The target is a bacterial GIY-YIG domain-containing protein, possibly a single domain of a longer chain. Its binding site combines a strand and the loop after it with a helical patch and a loop near the C-terminus. The binder is a nanobody of 120 residues.

Target sequence: MLWTVYVLVSNSSSRSYVGITKDLDRRLQQHNGELPGGARTTTHGRPWKIGVRYGPFEERGEAQRVEYEVKKRRGADRLVWVPAAPGI

Starting nanobody: QVQLVESGGGVVQPGRSLRLSCAASGFTFSDYAMGWYRQAPGKQRELVASIASDGTPTNYADSVKGRFTISRDNSKNTMYLQMNSLKPEDTAVYYCATSGFSRSGGGPYWGQGTQVTVSS

Modelled complex:
């Protein structure tokens, strides 16, 4: 499995959450309290859904760099960012 | 294998319209943000418009706001750009882009481009 950067969108609030994982389906269940190991900041705002994905990435470091770029953005801007291709 | 294939470009007179399409395959289209970039000769590429995975929100460059409309049909794995009131400064190669990345480390996927020429 490869690394994915994900943005969750709350169905019950205007909140979003950015993370990385190798197993997005399992990670979503954790955030929604369906499995143990979620994040404290996602306890409020359940249920969560996938808003957007970035990747996949072979290396965790690349995923972390993209996660950092996504986190610089706020609100809806996290859902519409499309990175420029190199060399255009 | 991910593919992005642009179509719909051409040569048109100022004030006319064109509709660009981007056919996507090889990934779960509905999970990714999509966008249009353009590049005129000798210029840096610029983002024209982008659209979230479920169709909202959208984002536009100031130079095209009110004239261009980005949309997507997730059942057809296709993104569109409706370009109205075209101006000579819209002349460029238009590229489809996605938040998806190449597994081989080549960076984000992008298409081959489609030429739009607005000229008398």
């Amino acid at each position: 499995m490869l690394w994915t950067v994900y943005v969750l969108v709350s169905n019950s609030s205007s909140r979003s959450y950015v993370g990385i994982t190798k197993d997005l389906d399992r990670r979503l269940q954790q955030h929604n309290g369906e499995l143990p190991g979620g994040a404290r900041t996602t306890t409020h705002g359940r249920p969560w859904k996938i808003g957007v994905r970035y990747g996949p990435f072979e290396e965790r470091g690349e995923a972390q760099r993209v996660e950092y770029e996504v986190k610089k953005r706020r609100g809806a801007d996290r859902l519409v960012w499309v990175p420029a291709a190199p060399g255009i | 294998q991910v593919q992005l294939v642009e179509s719909g470009g051409g040569v048109v007179q100022p004030g006319r319209s064109l509709r660009l399409s981007c056919a996507a395959s090889g990934f779960t289209f509905s999970d990714y943000a999509m966008g249009w970039y353009r590049q005129a000769p000798g210029k840096q590429r610029e983002l024209v418009a982008s659209i979230a995975s479920d169709g909202t929100p959208t984002n536009y460059a100031d130079s095209v706001k009110g004239r261009f409309t980005i949309s997507r049909d997730n059942s057809k794995n296709t993104m569109y750009l409706q370009m109205n009131s075209l101006k000579p400064e819209d002349t460029a190669v238009y590229y489809c882009a996605t938040s998806g990345f190449s597994r081989s480390g080549g960076g984000p996927y992008w298409g081959q481009g489609t030429q739009v020429t607005v000229s008398s």

The structures here are computed rather than measured, so read every effect on binding as a prediction. Residues are numbered sequentially along each chain, not by an antibody scheme. Each round edits the best design so far, called the parent sequence.

## Round 1: Positions 33, 50 and 51

Problem: We change alanine 33 to isoleucine in CDR1, with serine 50 to isoleucine and isoleucine 51 to methionine in CDR2. Is this a downgrade from the parent sequence?

Solution: Yes, a large predicted downgrade. In the parent, Ser50 hydrogen-bonds to the backbone of target Val80, Ile51 grazes that residue, and Ala33 lies near target Val52 and Leu79 through Val82. The variant has no reliable pose, perhaps because the larger side chains crowd this patch.

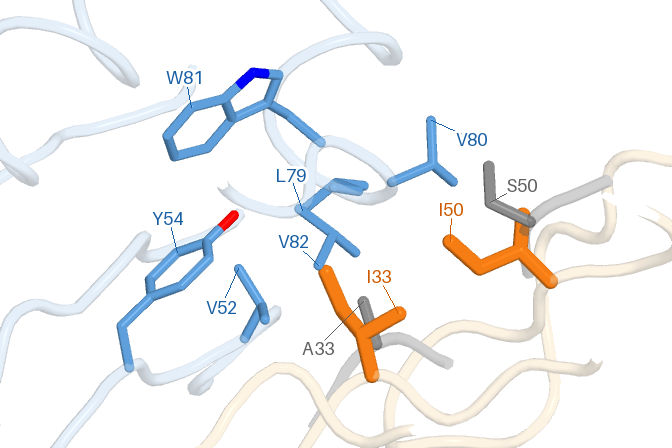
Alanine 33 to isoleucine and serine 50 to isoleucine, with old side chains gray, new ones orange, and target residues, including Val80 and Val82, blue. These views use one predicted model apiece and draw its polar contacts as dashes; the discussion ignores those that don't recur across predictions.

## Round 2: Positions 52 and 102

Problem: What binding outcome should we expect from alanine 52 to leucine in CDR2 and serine 102 to aspartate in CDR3?

Solution: Likely severely impaired. Ala52 rests against target Leu79, while Ser102 only brushes target Pro56. Leucine may be too big for alanine's place, but the variant cannot be placed with confidence, and either edit could be responsible.

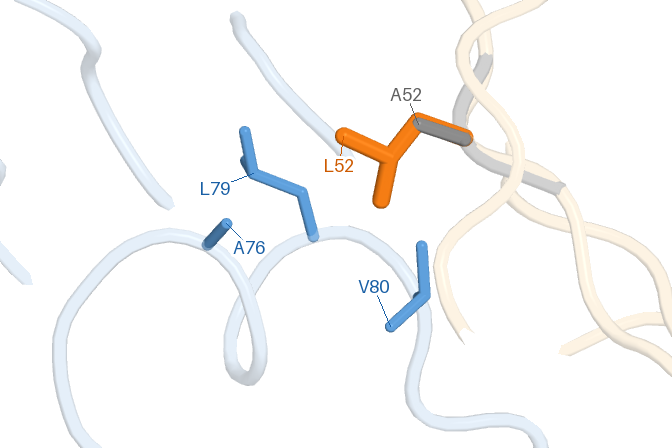
Alanine 52 to leucine, overlaid on the parent's pose beside target Ala76, Leu79 and Val80.

## Round 3: Positions 32, 53 and 54

Problem: Would tyrosine 32 to aspartate, serine 53 to aspartate and aspartate 54 to leucine be expected to raise or lower binding?

Solution: Lower it sharply, most likely. Binder Tyr32 lies against target Arg53, binder Ser53 hydrogen-bonds to the backbone of target Gly51, and binder Asp54 skims target Lys49. Aspartate near an arginine sounds attractive, but it gives up tyrosine's broad packing surface, and no dependable pose emerges.

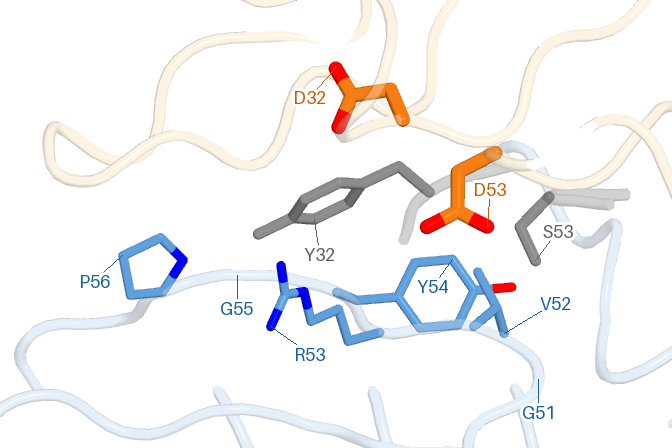
Tyrosine 32 to aspartate and serine 53 to aspartate, with target Gly51 through Pro56.

## Round 4: Positions 51 and 99

Problem: Isoleucine 51 to aspartate with serine 99 to arginine: good idea or bad idea for binding?

Solution: Bad idea; predicted binding plunges. Ser99 in CDR3 hydrogen-bonds to the backbones of target Arg53 and Gly55 and sits against target Tyr54. Arginine may not fit there, and aspartate puts a charge where CDR2 usually buries a hydrophobic residue. Without a trustworthy pose, both explanations are guesses.

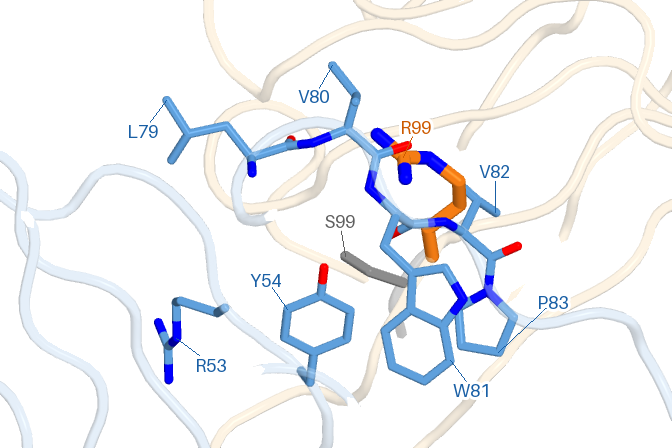
Serine 99 to arginine, overlaid on the parent's pose near target Arg53, Tyr54 and Val82.

## Round 5: Positions 34 and 53

Problem: Which word fits predicted binding after methionine 34 to alanine and serine 53 to glycine: stronger or weaker?

Solution: Neither; it is predicted to be about equal, and the parent stays. Binder residue 34 grazes target Val82 either way. Glycine drops the hydrogen bond to target Gly51, while binder Ala33 gains contact with target Val80. That bond appears dispensable.

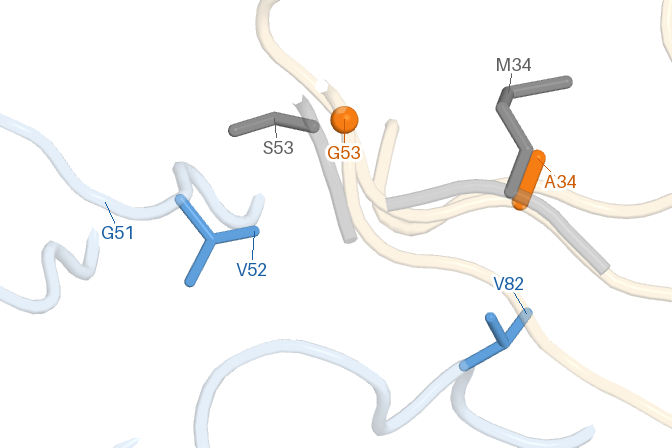
Serine 53 to glycine and methionine 34 to alanine, with target Gly51, Val52 and Val82.

## Round 6: Positions 32, 33 and 34

Problem: Should tyrosine 32 to arginine, alanine 33 to glutamate and methionine 34 to phenylalanine count as a downgrade?

Solution: Yes, a steep one in the prediction. The nanobody adopts a different pose, where Glu33 forms a salt bridge with target Arg53. However, binder Arg32 brings a like charge close to that same arginine, and Phe34 makes no lasting contact. Repulsion and the altered pose may outweigh the bridge.

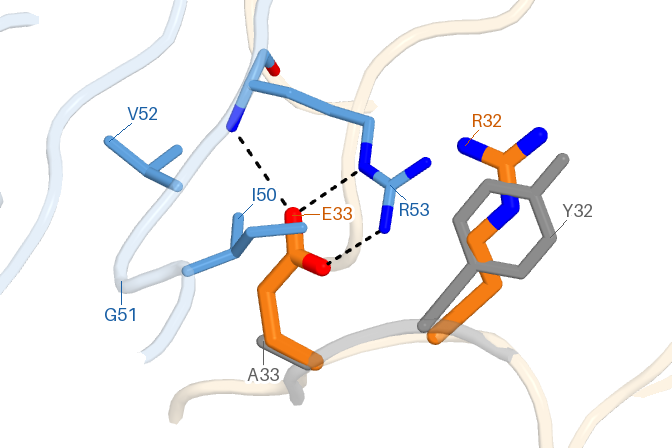
Alanine 33 to glutamate and tyrosine 32 to arginine near target Ile50 through Arg53, with the old binder overlaid on the new pose.

## Round 7: Positions 50 and 101

Problem: What is the expected outcome of serine 50 to glycine with phenylalanine 101 to tryptophan?

Solution: Binding is likely impaired. In CDR3, Trp101 keeps most of phenylalanine's contacts, loses target Tyr54 and adds a hydrogen bond to target Glu62. Gly50 surrenders both the hydrogen bond and the packing at target Val80. That loss could be the cost, although the two edits are not tested apart.

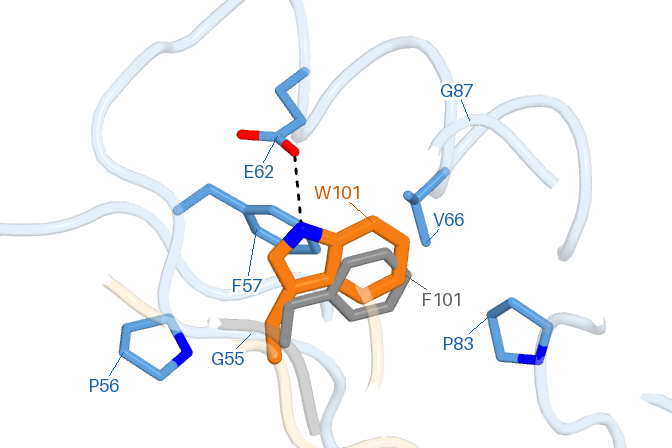
Phenylalanine 101 to tryptophan among target Phe57, Glu62, Val66 and Pro83.

## Round 8: Position 33

Problem: Relative to the parent sequence, would alanine 33 to serine be expected to raise or lower binding?

Solution: Lower it, most likely. Where alanine makes only light contacts, serine adds a hydrogen bond to the backbone of target Trp81. The surroundings are largely hydrophobic, so stripping water from the hydroxyl may cost more than the bond repays.

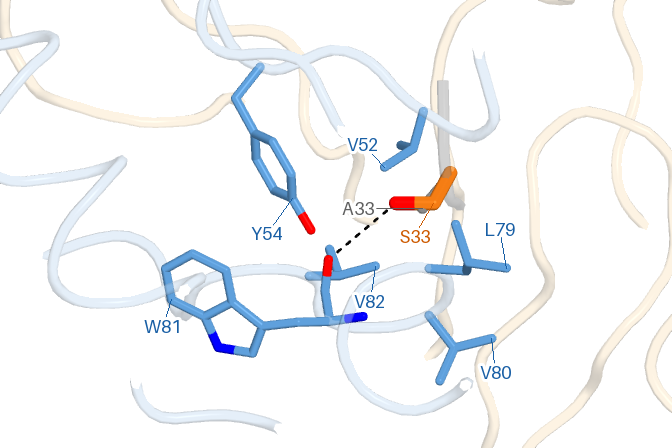
Alanine 33 to serine beside target Val52, Leu79 and Trp81.

## Round 9: Positions 57, 100 and 107

Problem: Proline 57 to methionine, glycine 100 to tyrosine and glycine 107 to phenylalanine: good idea or bad?

Solution: Neither, really. Predicted binding holds steady, and the edits are not kept. The new CDR3 rings, Tyr100 and Phe107, meet target Pro56 and Pro86 respectively. In CDR2, Met57 retains target Ala76 but loses proline's contacts with target Leu79 and Val80, so gains and losses may cancel.

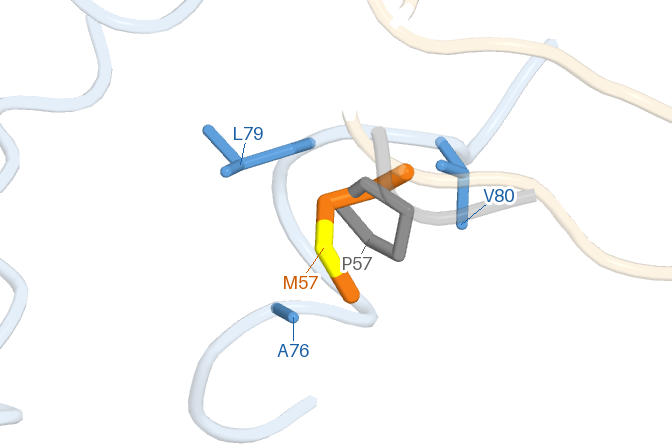
Proline 57 to methionine, with target Ala76, Leu79 and Val80.

## Round 10: Position 52

Problem: Is modelled binding stronger or weaker with alanine 52 to tyrosine?

Solution: Far weaker, by prediction. Alanine's methyl group fits against target Leu79, whereas tyrosine leaves no convincing pose. This lone edit supports the suspicion from round 2 that there is little room here.

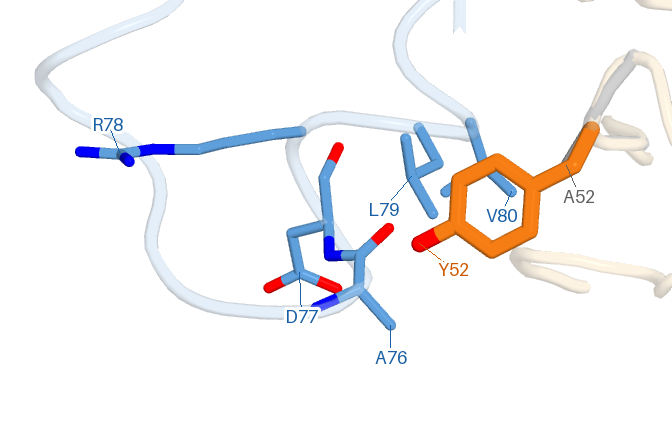
Alanine 52 to tyrosine, overlaid on the parent's pose beside target Ala76 through Val80.

## Round 11: Positions 32 and 99

Problem: Is tyrosine 32 to tryptophan with serine 99 to tyrosine a downgrade from the parent sequence?

Solution: Yes, a major computed downgrade. Both original residues sit against the target strand, at its Arg53 and Tyr54, and enlarging them gives no credible complex. A ring at binder position 99 could push the hydrogen-bonded backbones apart, though tryptophan may contribute too.

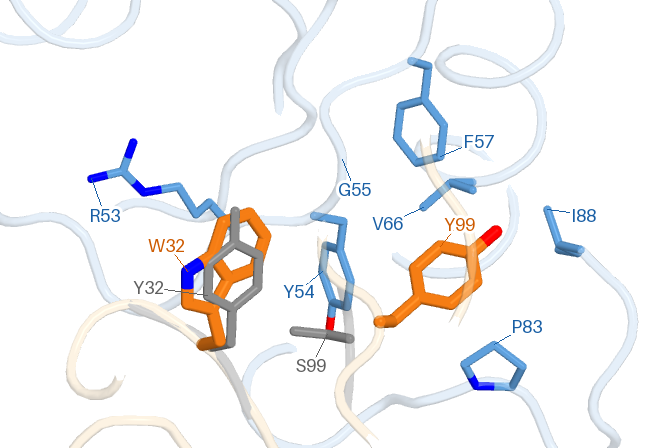
Serine 99 to tyrosine and tyrosine 32 to tryptophan, with target Arg53, Tyr54 and Gly55.

## Round 12: Position 101

Problem: How should we expect phenylalanine 101 to aspartate to compare with the parent?

Solution: Binding is likely impaired. The backbone hydrogen bond to target Gly55 survives, but the ring's packing against target Tyr54, Gly55, Phe57, Val66 and Pro83 disappears. A short, charged side chain seems poorly suited to this nonpolar surface.

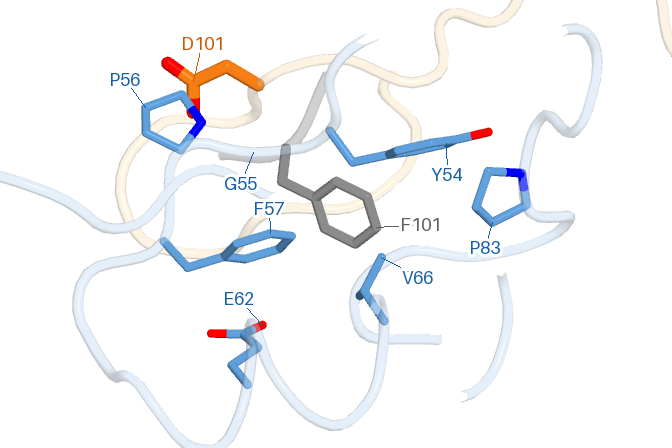
Phenylalanine 101 to aspartate among target Tyr54, Phe57, Val66 and Pro83.

## Round 13: Positions 32, 53 and 99

Problem: Would tyrosine 32 to proline, serine 53 to arginine and serine 99 to arginine be predicted to raise or lower binding?

Solution: Lower it greatly, most likely. All three parent residues engage the target strand, and the variant's placement is uncertain. Two long, positive side chains near target Arg53 could bring crowding and repulsion, while proline may distort CDR1.

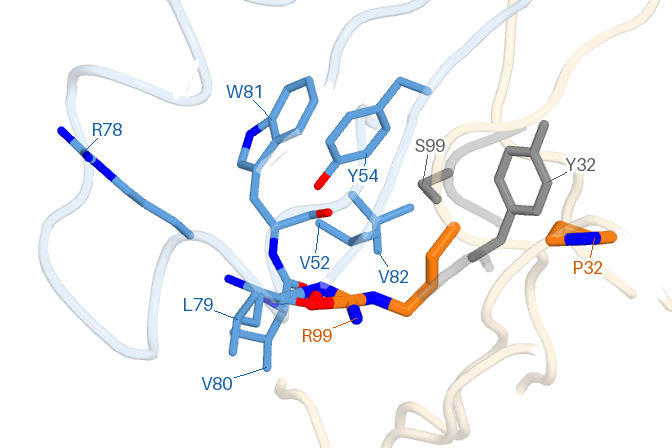
Serine 99 to arginine and tyrosine 32 to proline, with target Val52, Tyr54 and Trp81.

## Round 14: Position 99

Problem: Is serine 99 to aspartate a good or bad idea for binding?

Solution: A bad idea; modelled binding drops. Aspartate touches target Pro83 but loses serine's hydrogen bonds to target Arg53 and Gly55. Binder Tyr37, in the framework, also trades its bonds to target Val82 and Ala84 for one to Pro83. Even a modestly sized charged group appears to unsettle this site.

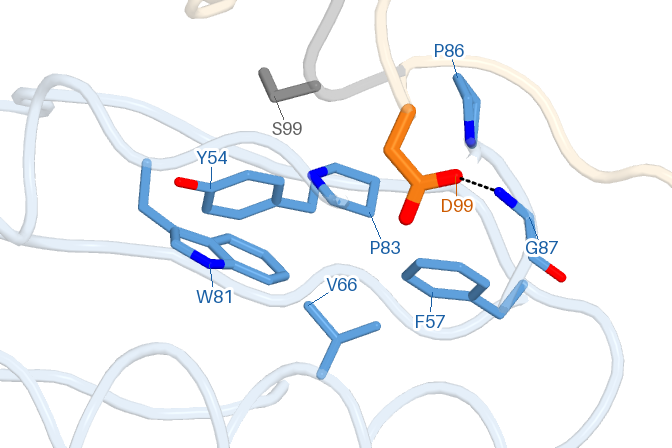
Serine 99 to aspartate near target Tyr54, Trp81 and Pro83.

## Round 15: Positions 33 and 52

Problem: Stronger or weaker: which describes expected binding after alanine 33 to leucine and alanine 52 to valine?

Solution: Weaker, as computed. Leu33 turns light contacts into packing against target Val52, Leu79 and Val80, while binder residue 52 shifts from target Leu79 to Gly51. Elsewhere, binder Asp31 loses its backbone bond to target Arg53, and binder Tyr37 lets go of target Ala84. The extra bulk may wedge the surfaces apart.

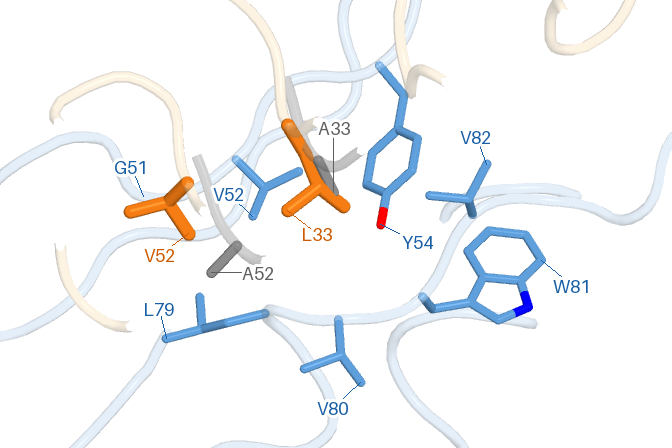
Alanine 33 to leucine and alanine 52 to valine, with target Gly51, Val52, Leu79 and Val80.

## Round 16: Positions 31 and 100

Problem: Should we consider aspartate 31 to tyrosine with glycine 100 to leucine a downgrade?

Solution: No, a predicted upgrade, and it becomes the parent sequence. In CDR1, Tyr31 gives up the salt bridge to target Arg53 but keeps the backbone bond and packing there. Leu100 only brushes target Gly55 and now Pro56. Tyrosine's ring may suit the arginine, or replacing glycine may stiffen CDR3; the contacts do not settle it.

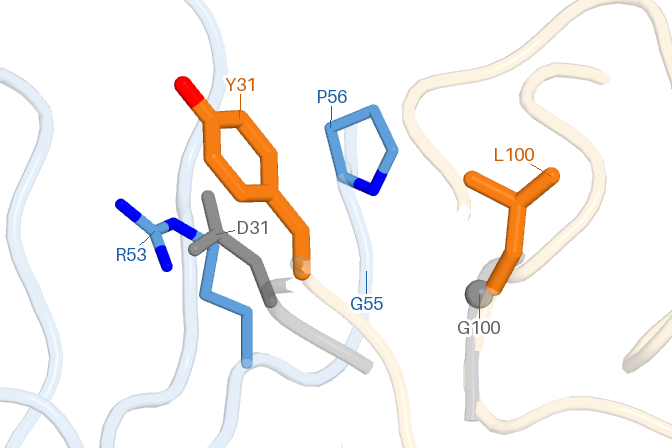
Aspartate 31 to tyrosine and glycine 100 to leucine, with target Arg53, Gly55 and Pro56.

## Round 17: Position 99

Problem: What outcome do we expect from serine 99 to threonine?

Solution: Binding is likely improved, and the edit is carried forward. Threonine preserves the hydrogen bonds to target Arg53 and Gly55 and the contact with Tyr54, and it also reaches target Val82. Its extra methyl group plausibly fills a small gap while the hydroxyl keeps its role. Nearby, binder Pro108 gains packing and Phe101 loses some.

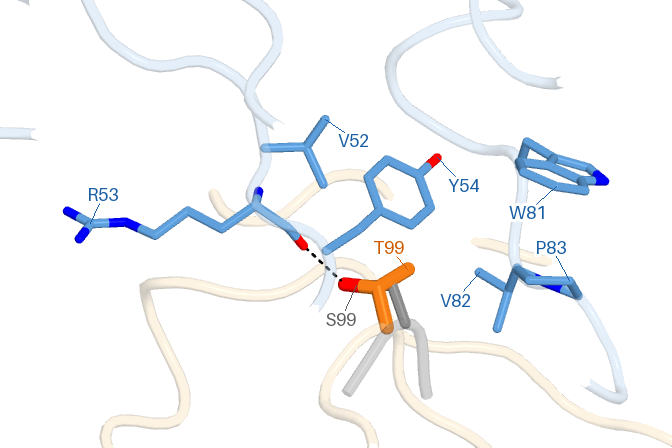
Serine 99 to threonine among target Arg53, Tyr54 and Val82.

## Round 18: Positions 53, 103 and 105

Problem: Would serine 53 to alanine, arginine 103 to proline and glycine 105 to threonine be expected to raise or lower binding?

Solution: Raise it, most likely, and all three edits join the parent sequence. Pro103 settles against target Leu2 and Pro56, which arginine only skims, and may also steady CDR3. Ala53 forgoes the hydrogen bond to target Gly51, and binder residue 105 has no persistent contact before or after. Proline is a plausible contributor, but its effect is not isolated.

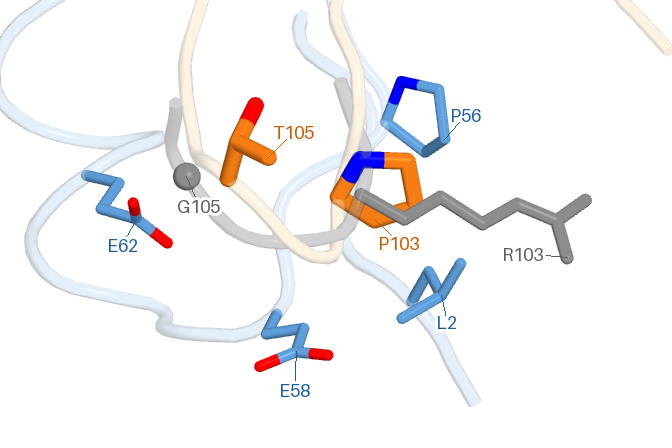
Arginine 103 to proline and glycine 105 to threonine, with target Leu2, Pro56, Glu58 and Glu62.

## Round 19: Position 97

Problem: Alanine 97 to tryptophan, at the base of CDR3: good idea or bad?

Solution: Bad idea; expected binding falls steeply, and the parent stands. Alanine just reaches target Val82, whereas tryptophan presses against target Val82, Pro83 and Pro86. Binder Tyr37 exchanges its bonds to target Val82 and Ala84 for one to Pro83, as in round 14, and binder Thr99 loses target Val82. The ring probably displaces the target's C-terminal loop.

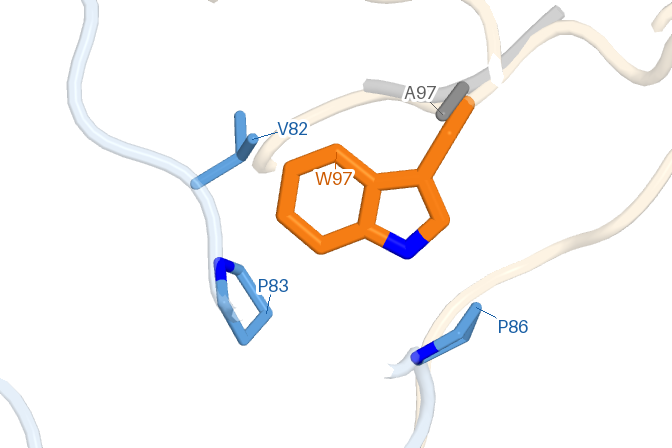
Alanine 97 to tryptophan beside target Val82, Pro83 and Pro86.

## The final design

The best design comes from round 18 and is predicted to bind far better than the start. It carries aspartate 31 to tyrosine, serine 53 to alanine, serine 99 to threonine, glycine 100 to leucine, arginine 103 to proline and glycine 105 to threonine.

Final nanobody: QVQLVESGGGVVQPGRSLRLSCAASGFTFSYYAMGWYRQAPGKQRELVASIAADGTPTNYADSVKGRFTISRDNSKNTMYLQMNSLKPEDTAVYYCATTLFSPSTGGPYWGQGTQVTVSS

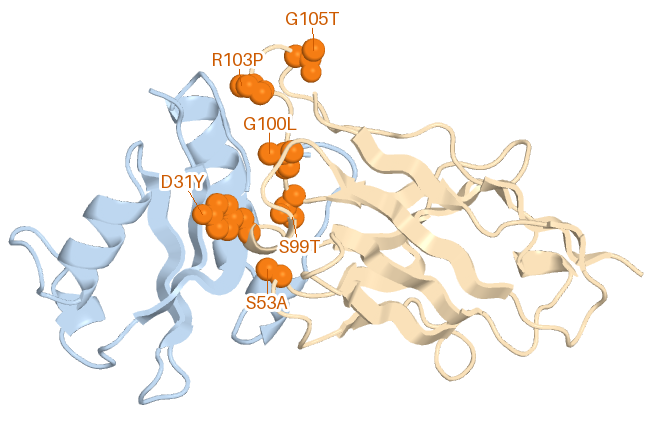
The whole final complex, with the target pale blue, the binder pale orange and side chains that differ from the start as orange spheres.

So what does this target want? The predictions favor a binder that pairs with the backbone of target Arg53 and Gly55 through positions 31, 99 and 101. Threonine is the best residue tried at 99, and phenylalanine is preferred to aspartate at 101. Tyrosines at 31 and 32 against target Arg53, leucine at 100, and proline at 103 against target Leu2 and Pro56 belong to the favored design, though their support comes from combined edits.

Along target Leu79 through Ala84, the predictions favor a close fit with small side chains: alanine at binder positions 33, 52 and 97, and probably serine at 50, with binder Tyr37 keeping its hydrogen bonds to the target backbone. They disfavor added bulk at those alanines, a polar group at 33, and large or charged residues at 99, even where such an edit offers a new contact.